# Tuning a nanobody against a Pseudomonas protease

The target was membrane-associated Zn-dependent protease 1 from Pseudomonas, and the sequence used may represent a single domain of it. The binding site spanned several beta strands, nearby loops and a helix rich in charged side chains.

Target sequence: MQSWAAGELHLNFHMGGSTNGSGFVGGTLINTGDEPVAHSYLVVTLLDAQCRPLRSVMESFDSIAAGQERSFRIAVGSDLKRYRLLSIKGFDAEGFELVAVDDSEAILKAREAEERAYCAQGKRSAAS

Starting nanobody: QVQLQESGGGLVQAGGSLRLSCAASGSTSSIASTDWDRQAPGKQRELVATISSSGNTFYADSVKGRFTISRDNAKNTVYLQMNSLKPEDTAVYYCNAAESLYTFGDDKYWGQGTQVTVSS

Every structure and binding effect described here was predicted by computation, not measured. Each variant was built from, and compared with, the working design, meaning the best one so far. All swaps were in the nanobody.

## CDR2 and CDR3 against the strands

The first variant made the swap Y59H in CDR2, where Tyr59 only grazed the target's Ser71. It was disfavored by the calculation, and the starting design stayed. No reliable binding pose emerged, and so faint an original contact does not explain the loss.

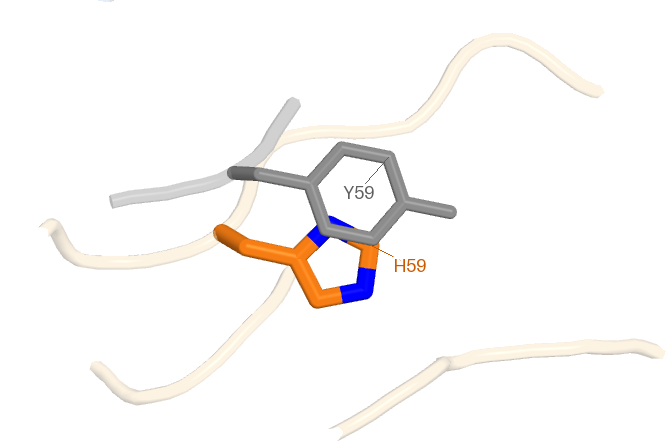
Y59H, with the old side chain gray and the new one orange; target residues, blue in other close-ups, are too distant to appear. These views use one predicted model apiece and draw its polar contacts as dashes; the text follows the consensus of the predictions, so the two can differ.

Next came N56S with F104I. In CDR2, Asn56 rested on the target's Phe13. In CDR3, Phe104 sat in a target pocket lined by residues including Phe24, Val25, Val76, Leu80 and Tyr83, and shared a backbone hydrogen bond with Lys81. The modelled interface deteriorated, and both swaps were dropped. The variant could not be placed with confidence. A smaller, branched isoleucine may fill that pocket poorly, though N56S could also have contributed.

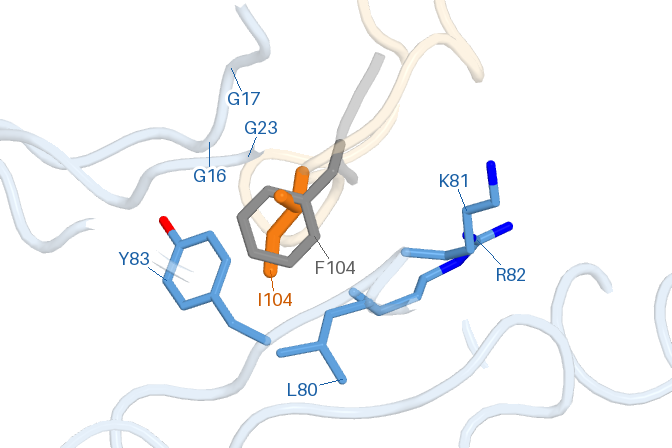
F104I among target residues including Gly16, Leu80, Lys81 and Tyr83.

F58S and Y59N changed neighboring CDR2 aromatics. Phe58 lay across the target's Phe13, Met15, Gly26 and Gly27, while Tyr59 brushed its Ser71. The calculation disfavored the pair and gave no dependable pose. Glycines leave a strand's backbone open to a flat ring, and serine probably could not cover that surface, although its effect was not isolated.

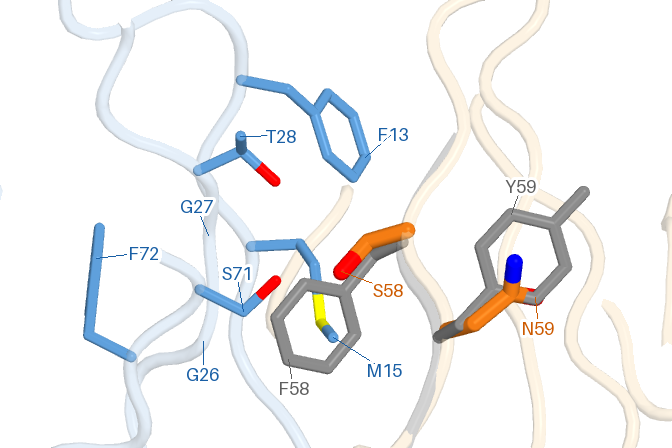
F58S and Y59N laid onto the earlier design's pose, near target Phe13, Met15, Gly26, Gly27 and Ser71.

Another variant combined T103G and F104L. Thr103 made glancing contact with the target's Gly16, Gly17, Lys81 and Arg82, beside the pocket holding the nanobody's Phe104. The modelled interaction got weaker, and the new contacts were uncertain. Glycine may have loosened CDR3, leucine may have underfilled the pocket, or both.

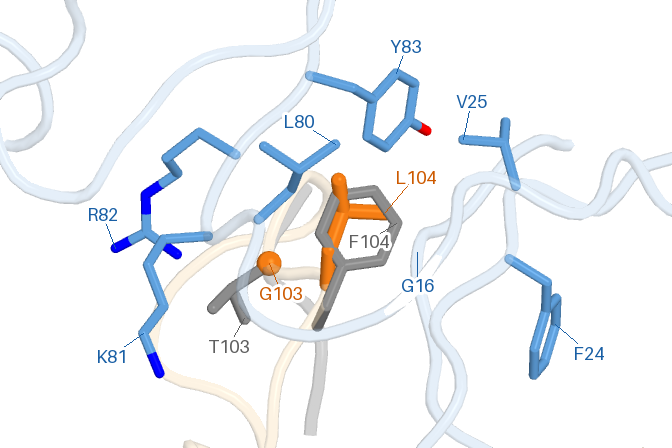
T103G and F104L with target residues including Phe24, Val25, Leu80 and Arg82.

F104L was then paired with N56R, changing both the pocket residue and the asparagine that leaned on the target's Phe13. This combination was disfavored by the calculation, with no trustworthy pose to inspect. Loss of the ring is a plausible cause, but the bulky arginine could share the blame.

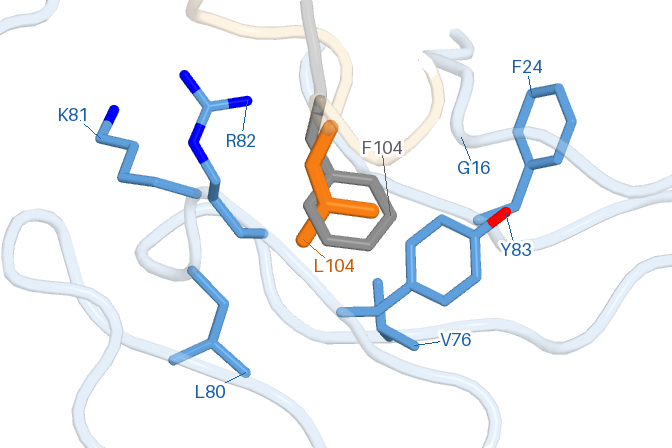
F104L beside target residues including Phe24, Val76, Leu80 and Tyr83.

F58K alone replaced the ring covering the target's Phe13, Met15, Gly26 and Gly27. The modelled interface deteriorated, so the starting sequence remained the working design. Although the variant had no reliable pose, the single swap suggests that a flexible, charged lysine is a poor substitute on this largely nonpolar patch.

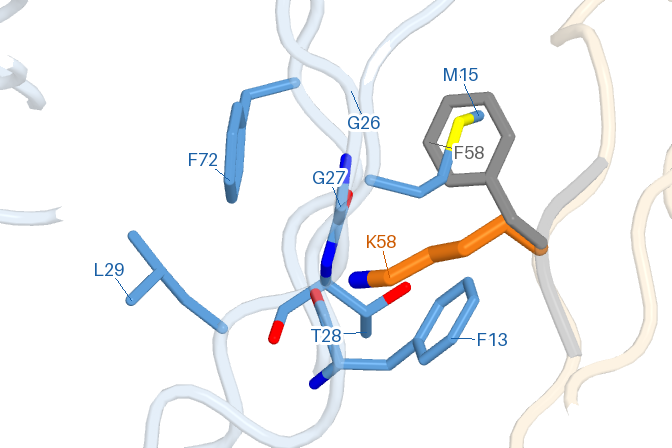
F58K laid onto the earlier design's pose, near target Phe13, Met15, Gly26 and Gly27.

## CDR1 and CDR3 between helix and strands

S30R and D35P came together in CDR1. Ser30 just reached Arg111 on the target's helix, and Asp35 had no lasting target contact. The modelled interaction got stronger, and both swaps entered the working design.

Arg30 packed against the target's Glu114 and formed a salt bridge with it, while its backbone hydrogen-bonded to Arg111. The nanobody's Ala32 also settled against that arginine, but Pro35 found no steady partner. Pairing opposite charges is an appealing explanation, though the proline may have influenced the loop's shape.

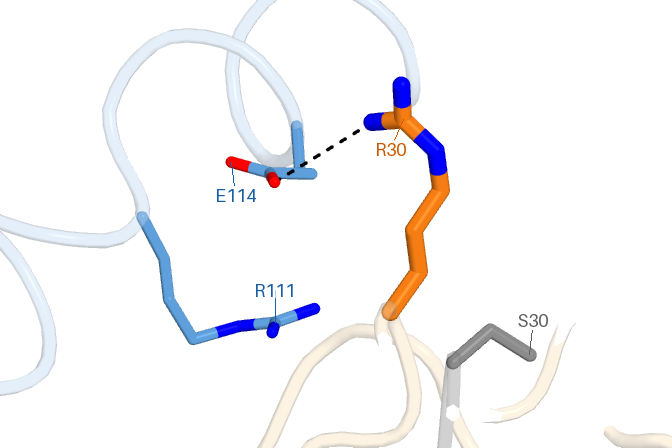
S30R next to target Arg111 and Glu114.

L101G and Y102F altered the middle of CDR3. Leu101 touched the target's Phe13, and Tyr102 its His14, Tyr83 and Leu108. Their backbones paired with those of target Gly16 and Tyr83, respectively. The modelled interface deteriorated sharply, and neither swap was kept. No convincing pose remained. Glycine removes a nonpolar side chain and adds flexibility, which may have disturbed the backbone pairing, but losing the tyrosine hydroxyl could also have mattered.

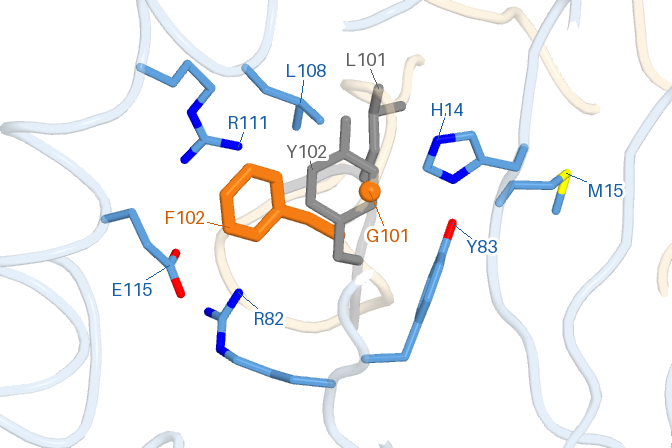
L101G and Y102F with target residues including His14, Tyr83, Leu108 and Glu115.

S33R lengthened a CDR1 serine that had no consistent contact with the target. The calculation favored it, and it was carried forward. Arg33 only skimmed the target's Met15 and Gly16. Elsewhere, the nanobody's Tyr102 gained packing against target Glu115, while its Leu47, Thr50 and Phe58 lost some packing on the strands. The binder may have shifted a little, but these contacts do not clearly explain the gain.

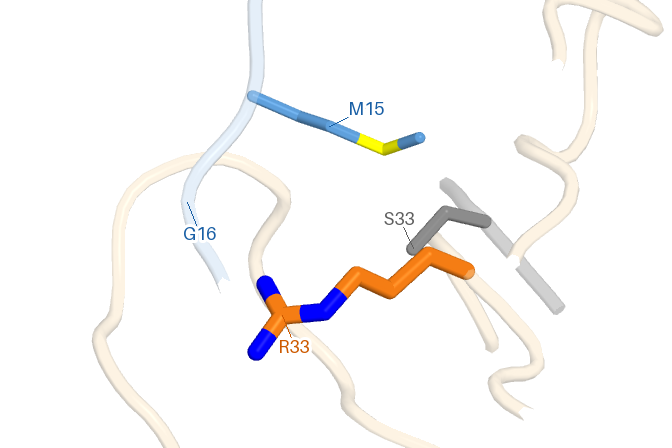
S33R near target Met15 and Gly16.

P35D restored the original aspartate at a position without steady target contact, while T103L replaced a threonine that now lay against the target's Arg82 and Tyr118. The modelled interface improved, making this the working design.

Leu103 packed against target Arg82, and Asp35 still had no regular partner. The nanobody's Gln44 gained a hydrogen bond to the backbone of target Gly21, and its Phe58 gained packing on Met15 and Gly27 of the target, though some CDR3 contacts disappeared. Leucine may suit the hydrocarbon stem of arginine, or removing proline may have eased backbone strain.

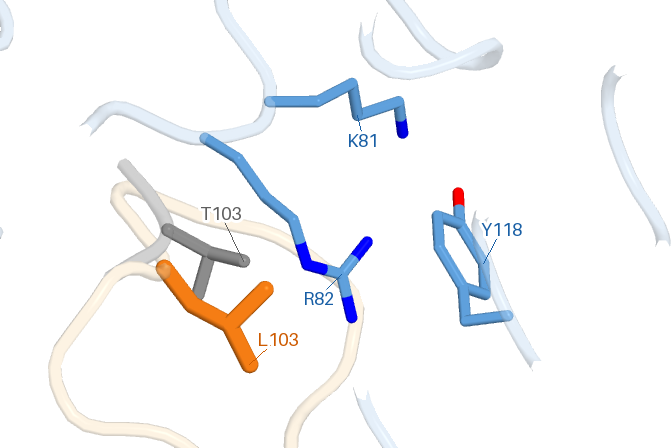
T103L alongside target Lys81, Arg82 and Tyr118.

## The rim of the site

R30N was tried with T57H. The backbone of Arg30 hydrogen-bonded to the target's Arg111, and Thr57 in CDR2 lightly touched the target's Phe13. The modelled interaction weakened, and the pair was set aside. Asn30 held no steady contact, while His57 only grazed target Phe13 and Thr28. Losing hold of the helix may have been costly, but either swap could be responsible.

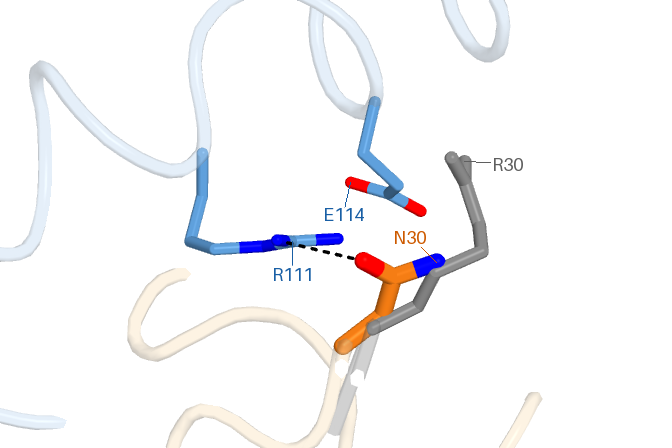
R30N with target Arg111 and Glu114.

T57V on its own exchanged a hydroxyl for a methyl group at the edge of the target's Phe13. The calculation disfavored it, so threonine stayed. Valine made the same faint contact, leaving the result unexplained by the interface.

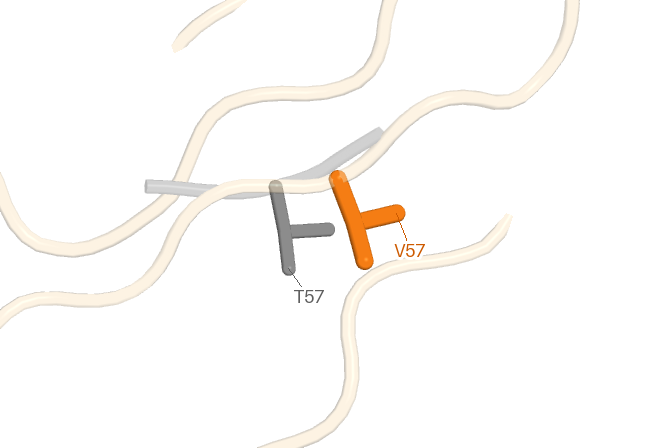
T57V, with no target residue near enough to be drawn.

## The helix face and the neighboring strands

A32V and E99K changed CDR1 and CDR3 together. Ala32 by now had no stable target contact, and the backbone of Glu99 hydrogen-bonded to the target's Arg111. The modelled interaction became much stronger, and both swaps were adopted.

Val32 nestled against the target's Ile107 and Arg111, and Lys99 lay against its Glu114. The nanobody's Arg30 added packing on target Arg111 and a hydrogen bond to the backbone of Ala110. Phe104 in CDR3 gained contact with target Gly17 but lost its backbone bond to Lys81. Valine plausibly filled space that alanine left empty, while lysine may have relieved repulsion near the helix's glutamates. Neither can be credited alone.

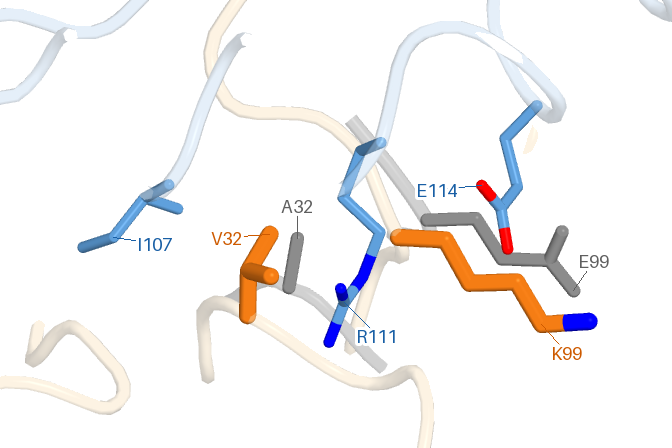
A32V and E99K beside target Ile107, Arg111 and Glu114.

S29N was combined with F104L. Ser29 scarcely reached the target's Arg111, while Phe104 occupied its pocket and now shared a backbone bond with target Ser18. The modelled interface deteriorated, and the working design stood.

Asn29 remained peripheral. Leu104 kept target Val76 and Leu80 within reach but lost contacts including Phe24, Val25 and Tyr83, and its backbone bond moved to Lys81. Incomplete filling of the pocket would fit every variant that replaced this ring, although each carried a second swap.

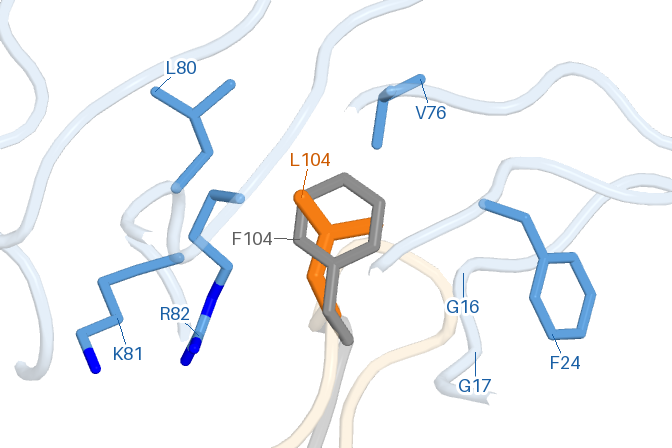
F104L with target residues including Phe24, Val76, Leu80 and Lys81.

S29G and T57D changed residues that only brushed the target's Arg111 and Phe13, respectively. The modelled interaction was essentially unchanged, and the swaps were not retained. Both new residues kept the same marginal contacts, which may be why so little happened.

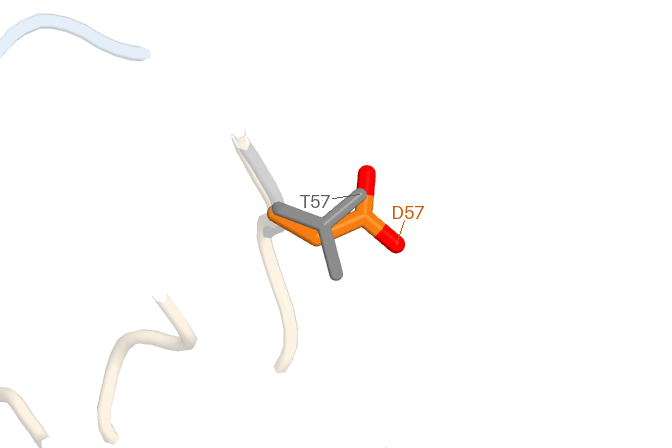
T57D, with no target residue close enough to show.

F58H and Y102W exchanged one kind of ring for another. Phe58 covered the target's Met15, Phe24, Gly26 and Gly27, while Tyr102 lay against its Tyr83, Arg84, Leu108 and Glu115. The variant was heavily disfavored by the calculation and was discarded.

His58 hydrogen-bonded to target Ser71 and Arg73 but left Phe24. Trp102 hydrogen-bonded to target His14 and reached Ile107, but gave up Arg84 and Glu115. The nanobody's Val32 and Lys99 also lost their packing on target Ile107 and Glu114. Tryptophan may have crowded the helix face, and histidine may be too polar for its patch. Added hydrogen bonds did not guarantee a better prediction.

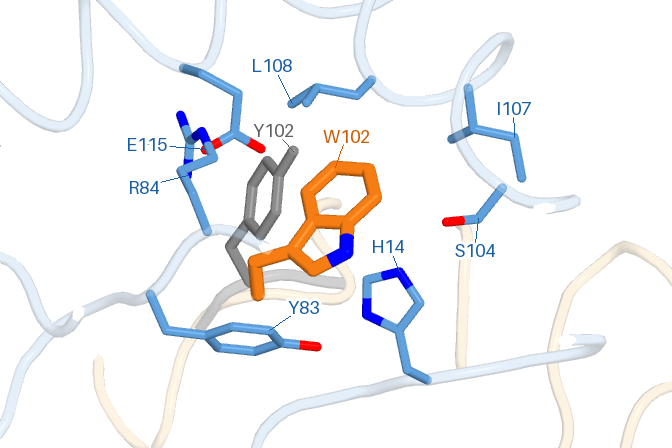
Y102W among target residues including His14, Tyr83, Ile107, Leu108 and Glu115.

V32K put a positive charge where valine touched the target's Ile107 and Arg111. The modelled interaction got far weaker, so valine stayed. Lys32 still packed against target Arg111, bringing like charges together, but no longer against Ile107. The nanobody's Arg30 also lost its bond to target Ala110 and its packing on Arg111. Repulsion and lost nonpolar contact probably unsettled CDR1.

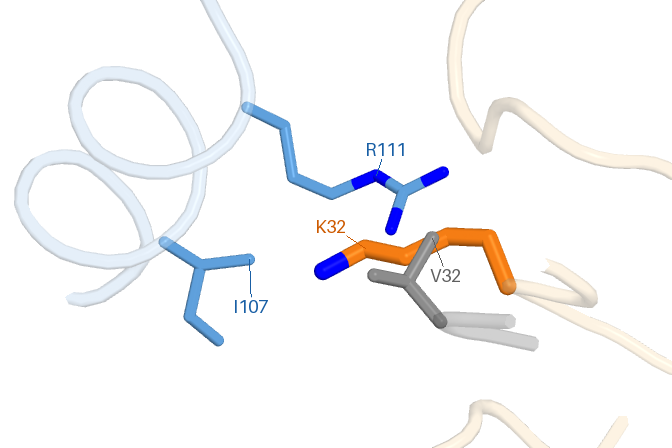
V32K next to target Ile107 and Arg111.

## The whole interface

The best design carried S30R, A32V, S33R, E99K and T103L. The calculation favored it by a wide margin over the start, and its interface was predicted with confidence.

Final nanobody: QVQLQESGGGLVQAGGSLRLSCAASGSTSRIVRTDWDRQAPGKQRELVATISSSGNTFYADSVKGRFTISRDNAKNTVYLQMNSLKPEDTAVYYCNAAKSLYLFGDDKYWGQGTQVTVSS

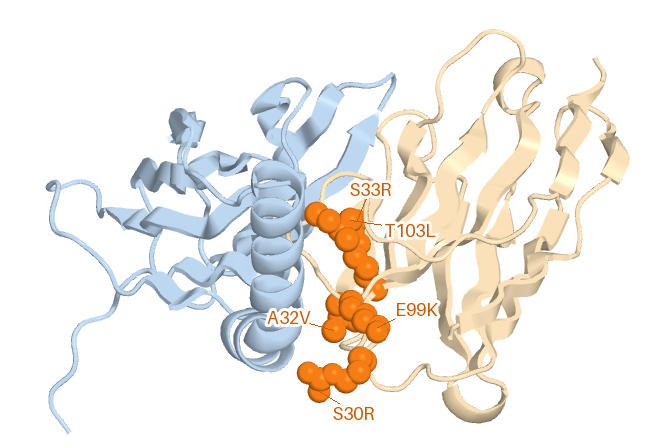
The final complex, with the target pale blue, the nanobody pale orange and side chains that differ from the start as orange spheres.

Against the target's strands, the predictions favor keeping the nanobody's Phe58 on the glycine-rich patch and its Phe104 in the nonpolar pocket, with Leu101 and Tyr102 supplying packing and backbone pairing. In the best model, Leu103 and the acidic Asp106 and Asp107 of CDR3 engaged target Arg82, while Arg33 of CDR1 reached target Met15 and Gly16.

Along the helix, they favor a compact nonpolar side chain at binder position 32, facing target Ile107 and Arg111. Long, positive side chains at binder positions 30 and 99 appear to suit target Glu114, although neither was tested alone.

The predictions argue against lysine at binder position 32, polar or charged replacements for Phe58, and valine at 57. With less certainty, because the swaps came in pairs, they also discourage smaller aliphatic residues at 104, glycine at 101 or 103, and phenylalanine or tryptophan in place of Tyr102.